# Fitting a minibinder to the helix and strands of a minor tail protein

This site on the minor tail protein posed a mixed chemical problem. An alanine-rich helix lay beside strands and loops containing glycine, serine, threonine and larger nonpolar residues. A binder had to cover greasy surface while accommodating polar groups that would otherwise be satisfied by water.

Target sequence: MGIPNATHKAASDAIAALGDWISVHTGAAGTTGANEATGGGYAREQTSWTSGSTGTNTGDEVEISVAAGTYVEGGIWSASSSGTFVGSEAFDDGDVEVSGSGASISVTPRIVA

Starting minibinder, 63 residues: LKEGEKIIHKSENGDLTLTFFVENGELKVKATSAQGLAEVVVIPDDDIDDDDDDYYHYFVLKV

Predicted structure:
């Protein structure tokens, strides 16, 4: 039995409804949001999800201030601080190495269900 | 899928669970995070022009 696009879209939309606050992590986030960035003016940034017809939600690019270091995953949370961890994934192009003060990472998040 | 039946799909990394069920004649999907957040979306019964069905993929962020 095939799975129609409307079902994929609903699943993606349900995940997007869990949160729109984007984090970056210096190690694996696990299922709890471990290893979230600190320092360098870091705060989660809010994306806006755009729901596609085939089970994607594409978030607006966000710019996240970070301290120098290596960042390995992006994550999604329900709130700007504290909140509940939704999930994470390694960056598509591999680890992001950041040097110098006042640095940031531009993150374009996506949900595919 | 009938009233009282559920289909449960869990993501490989353990972050997300999708539960598909029928309630009052409406097909719904519930997304649940490992930390217990949950949201439900109604799946429309209008199944237009999509013959290319793929596996469910549990992805939560790409950069």

All structures and binding effects here were computed, not measured in a laboratory. Each round was built on the best design so far and compared with it, and only replacements that improved on it were carried forward.

## Round 1: V60I

Carrying V60I, the binder was predicted to be weaker than the starting design. V60, in the binder's fifth strand, had rested against target I76 and G87, whereas the isoleucine variant could not be placed reliably. The extra carbon may have crowded that spot, but there were no dependable contacts to confirm it.

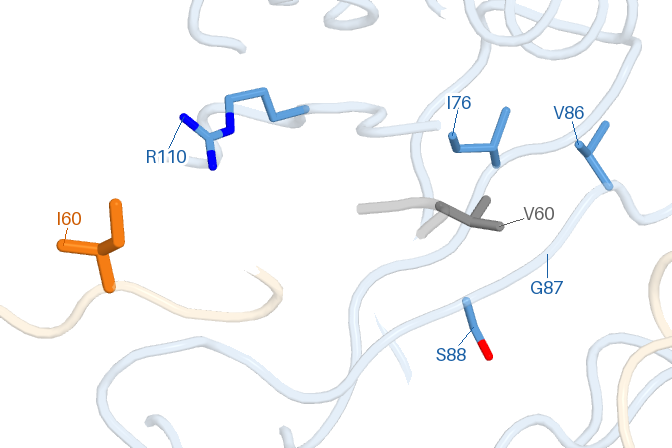
V60I laid onto the earlier pose, with the old side chain gray, the new one orange, and target residues including I76, G87 and R110 blue. Only one of the repeated predictions is pictured each time, with dashes for its possible hydrogen bonds; some don't hold up in repeat predictions, and the text doesn't count them.

## Round 2: A34D

The A34D variant seemed, in the prediction, to bind less strongly. This binder loop alanine had touched target T31, and with aspartate no convincing pose emerged. A carboxylate is costly to strip of water and may have suited that contact less well than a methyl group.

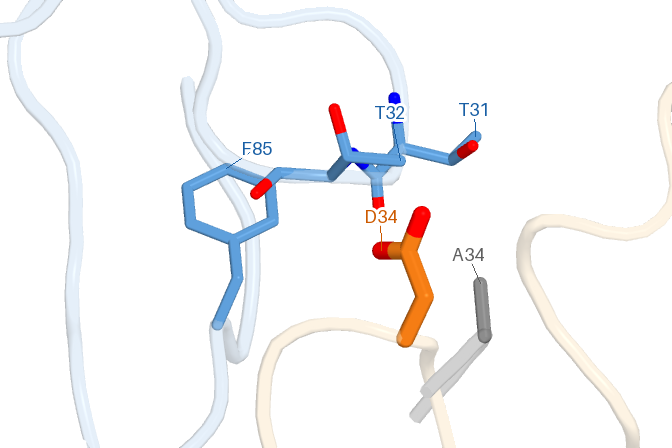
A34D laid onto the earlier pose, beside target T31, T32 and F85.

## Round 3: V60N

V60N appeared not to matter for predicted binding. Packing against target I76 and G87 gave way to a main-chain hydrogen bond with target R110, while binder V63 lost target V107. The gain and losses may have balanced, and valine stayed.

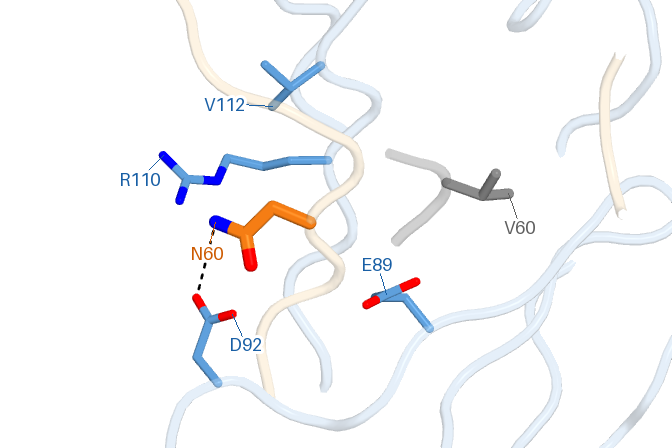
V60N near target E89, D92, R110 and V112, with the old binder laid onto the new pose.

## Round 4: Y56K

With Y56K, the binder was expected to be weaker. The loop tyrosine had lain against target I3 and H8, around the start of the helix, and the lysine variant had no trustworthy placement. A flexible, charged chain was probably a poor substitute for a broad ring there.

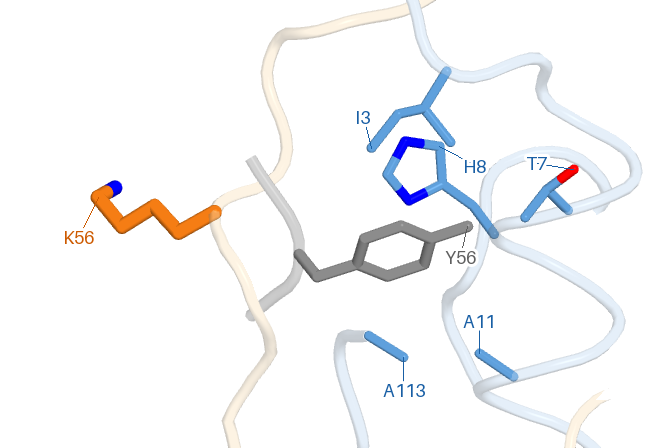
Y56K with target I3, T7, H8 and A11.

## Round 5: F59L

The F59L variant was modelled as binding less strongly than the starting design. F59, in the binder's fifth strand, had leaned on target V112, and with leucine the pose became uncertain. In this arrangement of the strand, the contact may have needed the ring's reach.

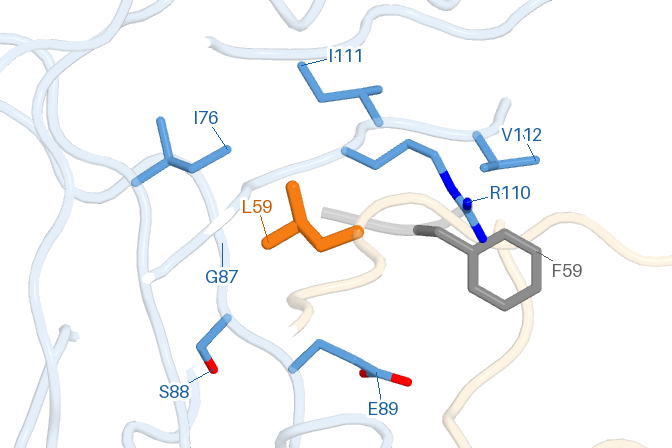
F59L with target I76, R110, I111 and V112.

## Round 6: D15Q

D15Q seemed to help predicted binding and was kept. The binder's loop aspartate had touched target G87 and hydrogen-bonded to the backbone of target S88. Glutamine preserved both contacts and added hydrogen bonds to the target's G30 backbone and S88 side chain.

Its longer reach and ability to donate hydrogen bonds plausibly outweighed the losses elsewhere: binder N13 gave up its bond to target S88, and binder Q35 and V63 came away from target T84 and V107, respectively.

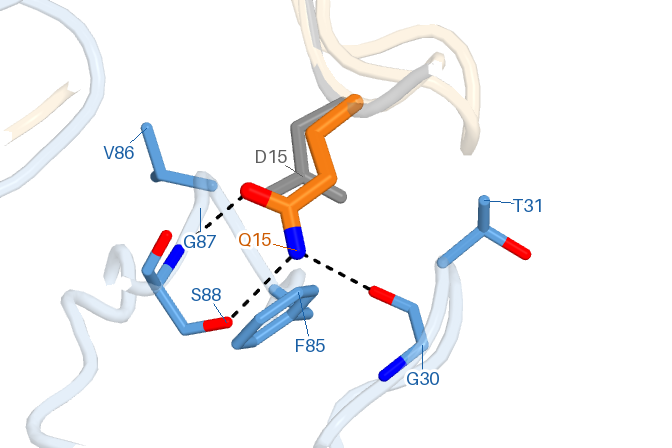
D15Q among target G30, T31, G87 and S88.

## Round 7: L18M+L61G

Carrying L18M+L61G, the binder was predicted to be far weaker than the best design so far. Binder L18, in the second strand, had covered target A11 and I15, while binder L61 by now lay against target R110. No reliable pose remained. Glycine removed a side chain and could have loosened the fifth strand, but its effect could not be separated from the methionine's.

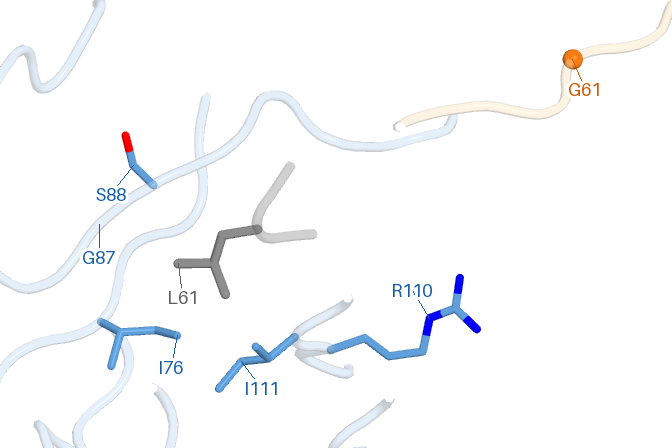
L61G laid onto the earlier pose, near target I76, R110 and I111.

## Round 8: V41L

The V41L variant appeared to bind less strongly in the prediction. From the binder's fourth strand, valine had met A10, D13 and A14 on the target helix, and leucine lost the A10 contact. The compact, beta-branched valine probably fitted better. Binder loops also shifted: Q35 traded a hydrogen bond to the target F85 backbone for contact with target T32, D47 reached target P4, and Y56 left target I3.

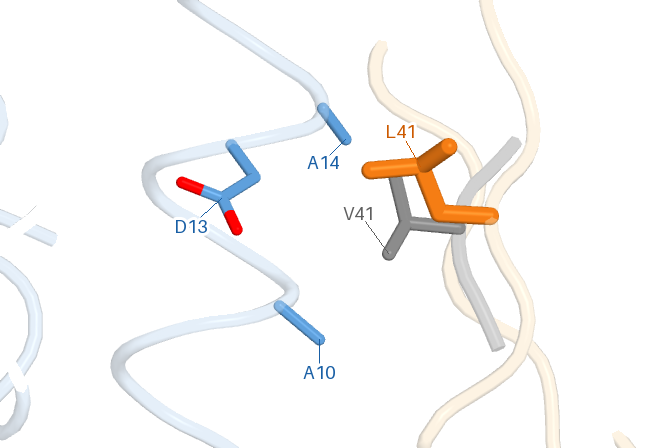
V41L facing target A10, D13 and A14.

## Round 9: I43M+V63I

I43M+V63I seemed to hurt predicted binding badly. Binder loop residue I43 had sat against target T7 and A10, whereas the binder's terminal V63 had only grazed the region around target F91 and V107. The variant could not be positioned with confidence. Disturbed helix packing was one possible cause, although neither replacement was tested alone.

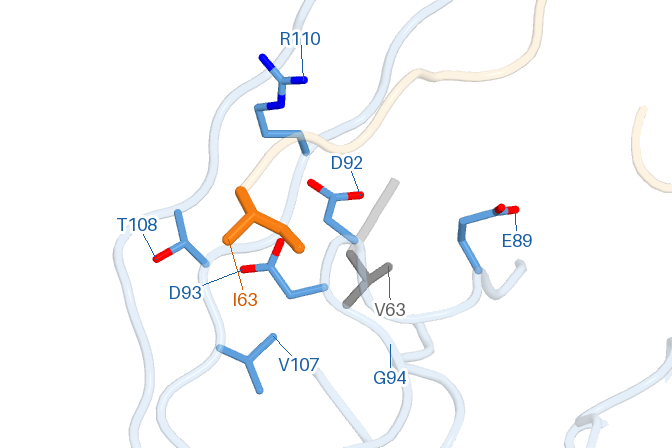
V63I laid onto the earlier pose, near target D92, V107, T108 and R110.

## Round 10: L61F

With L61F, the binder was predicted to be stronger, and the replacement was carried forward. Leucine had packed only against target R110. Phenylalanine settled among target G74, G75, I76, S88, E89, F91, V107 and P109, and its backbone hydrogen-bonded to that of target D92. The glycines presumably left room for a flat ring between the nonpolar side chains.

Nearby, binder Y58 gained a main-chain bond with target V112, and binder F59 exchanged target V112 for target I15. Binder I48 also met target T7.

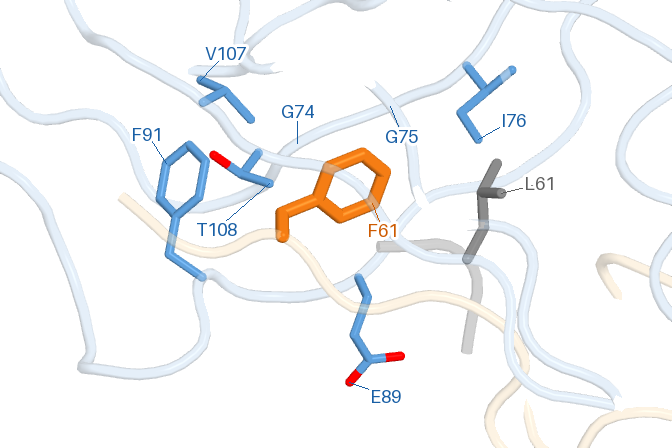
L61F among target G74, G75, I76, F91 and V107, with the old binder laid onto the new pose.

## Round 11: F61H

The F61H variant was computed to bind less strongly. Histidine retained only target P109 and lost the backbone bond to target D92. Binder I48, F59 and V60 also shed contacts, although binder Y56 regained target I3. A smaller, more polar ring apparently could not fill this largely nonpolar pocket as well.

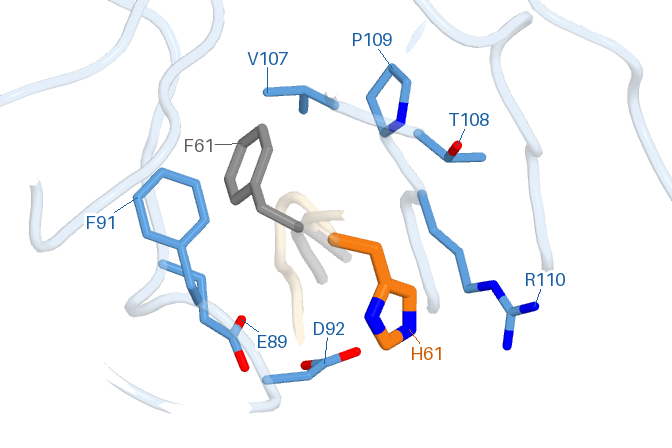
F61H with target F91, D92, V107 and P109.

## Round 12: Q15E

Q15E looked very harmful to predicted binding. Glutamate still touched target G87 and hydrogen-bonded with target S88, but the bond to the target G30 backbone disappeared. The two side chains are almost the same shape, so the likely cause was chemical: glutamate cannot donate to a backbone carbonyl, and its charge is costly to bury.

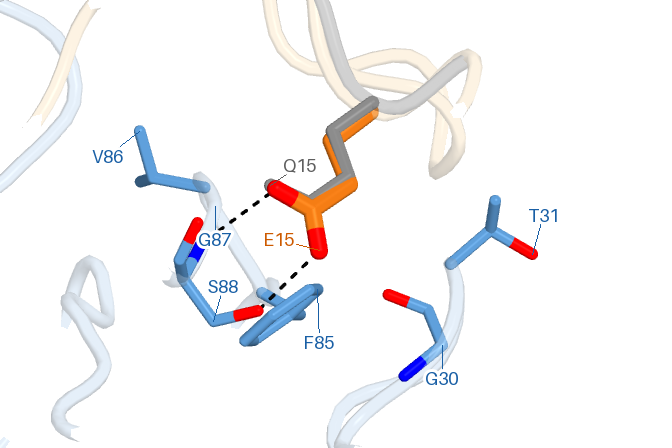
Q15E beside target G30, G87 and S88.

## Round 13: S33Y

Carrying S33Y, the binder was expected to be much weaker. The serine, in the binder's third strand, had only brushed target L18, T84, F85 and V86, and tyrosine yielded no credible pose. Those light contacts probably did not mean there was space for a large ring.

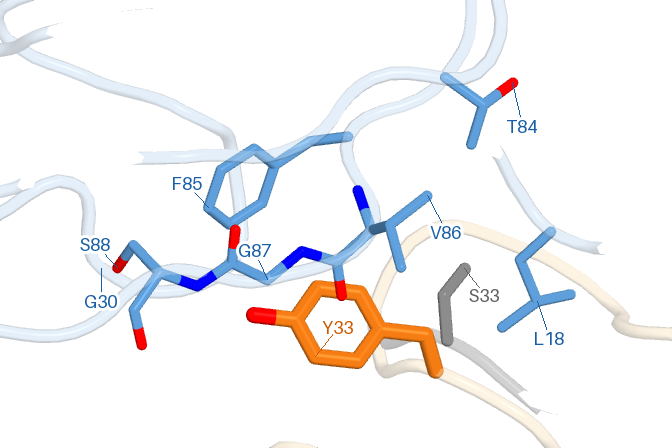
S33Y laid onto the earlier pose, near target L18, T84, F85 and V86.

## Round 14: F59L

The F59L variant was now predicted to bind more strongly, and it was kept. F59 had come to lie among target I15, I76, V86, G87 and I111, and leucine nestled against target I76, G87 and S88. Binder L16 moved from target I15 to V86, binder L18 and F20 gained target A11, and binder I48 left target T7.

The same replacement had been unfavorable in round 5, when this position faced target V112. After D15Q and L61F it occupied a more enclosed spot, where a smaller side chain may have let its neighbors settle.

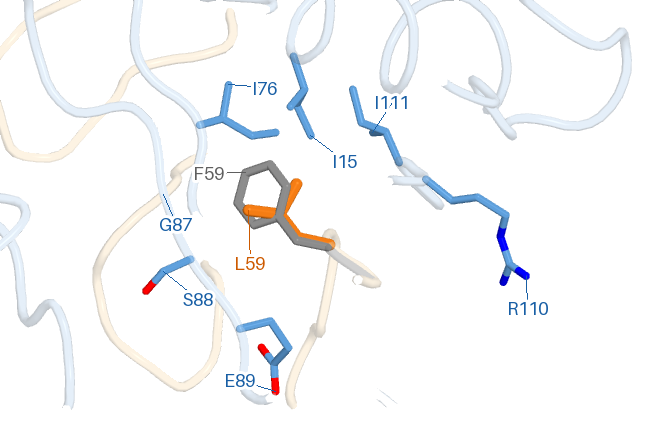
F59L among target I15, I76, G87, S88 and I111.

## Round 15: D50F

D50F made no evident difference to predicted binding and was not kept. The binder's loop aspartate had scarcely reached target G2, whereas phenylalanine lay against target I3. That added contact near the target's N-terminus was apparently insufficient alone.

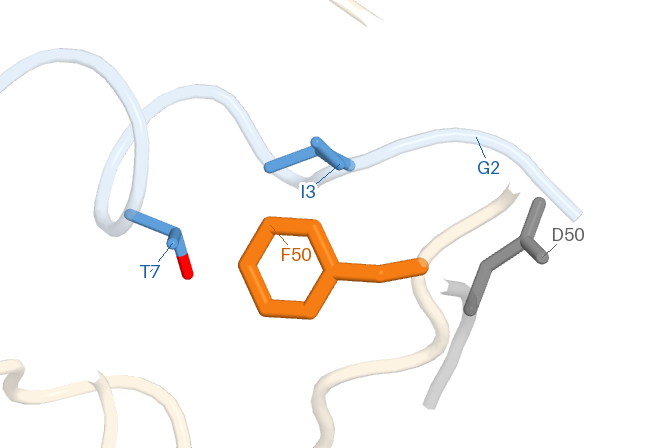
D50F near target G2, I3 and T7.

## Round 16: A38S+D50F

With A38S+D50F, the binder was predicted to be stronger, and both replacements were kept. F50 again met target I3, while S38, in the binder's fourth strand, only skimmed target L18, as alanine had. Binder D45 gained a hydrogen bond to target T7, and binder I48 and L16 regained target T7 and I15, respectively. Binder L18 and Y58 lost some packing.

Comparison with round 15 pointed to a role for the serine, alone or together with F50, but its own contacts did not explain why.

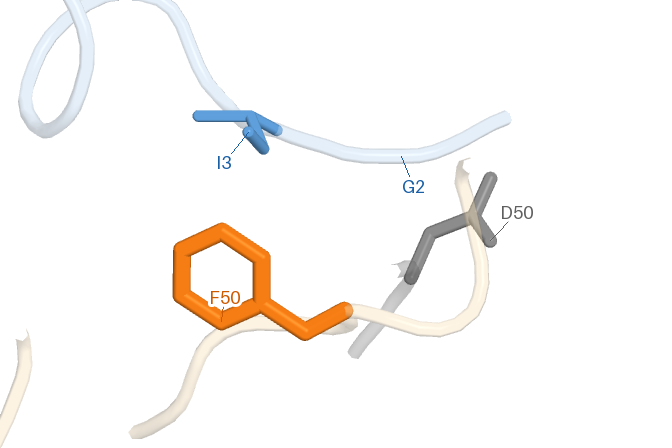
D50F beside target G2 and I3.

## Round 17: V63G

The V63G variant was modelled as binding about as strongly as the best design so far, so valine stayed. It had packed against target F91, V96, I105 and V107, a patch that glycine hardly touched. Packing at the very end of the binder apparently contributed little.

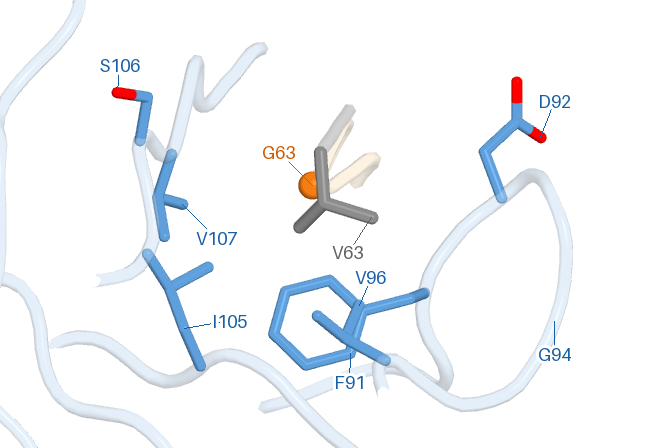
V63G near target F91, V96, I105 and V107.

## Round 18: F50D+K62T

F50D+K62T seemed to hurt predicted binding. Aspartate lost the contact with target I3, while threonine preserved lysine's main-chain bond to target T108. Binder L16, F20 and D45 lost contacts along the target helix, although binder Q15, L18 and Y55 gained some packing. Removing the ring may have mattered, but the threonine could have contributed too.

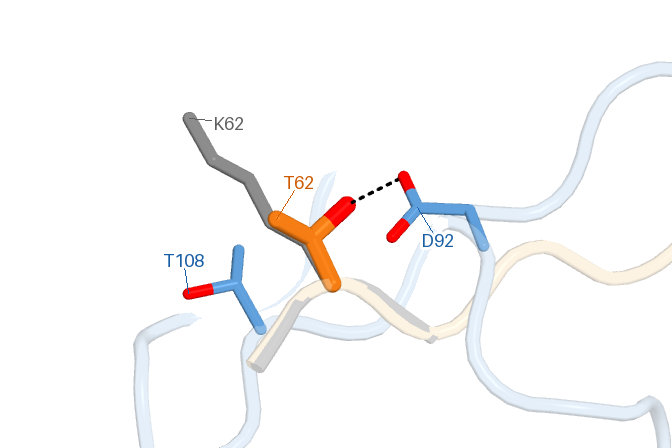
K62T beside target D92 and T108.

## The design with D15Q+A38S+D50F+F59L+L61F

The best design overall came from round 16. It was predicted to bind far better than the start, with a confidently modelled interface.

Final sequence: LKEGEKIIHKSENGQLTLTFFVENGELKVKATSAQGLSEVVVIPDDDIDFDDDDYYHYLVFKV

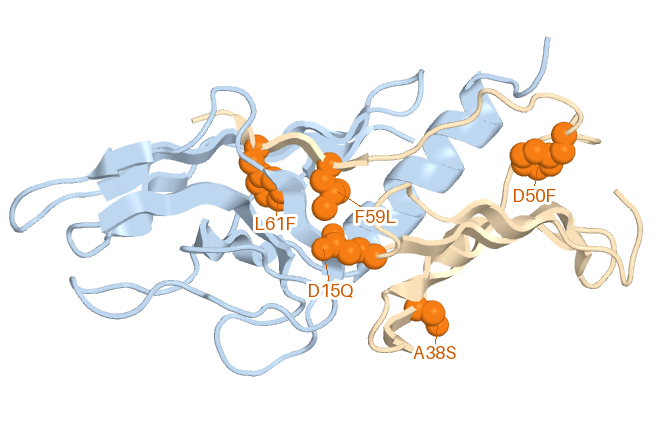
The whole final complex, with the target pale blue, the binder pale orange, and side chains that differ from the start as orange spheres.

## What this target wants from a binder

The predictions favored phenylalanine at binder position 61, filling the pocket around target G74, G75, I76 and F91, within a strand whose backbone paired with the target's. At binder position 15 they favored glutamine, a neutral amide bridging target G30 and S88. With those in place, leucine suited position 59. Serine at 38 and phenylalanine at 50 were favored as a pair.

Binder L16, L18, F20, V29, A31, V41 and I43 gave the target helix a nonpolar cover, with valine preferred over leucine at 41. Binder position 63 tolerated glycine, and in the starting design position 60 accepted asparagine but not isoleucine.

The predictions argued against acidic side chains at binder positions 15 and 34, a bulky ring at 33, histidine at 61 and, at least in the starting design, lysine at 56. They also suggested judging each side chain in its current surroundings, since the preference at position 59 reversed once other residues had changed.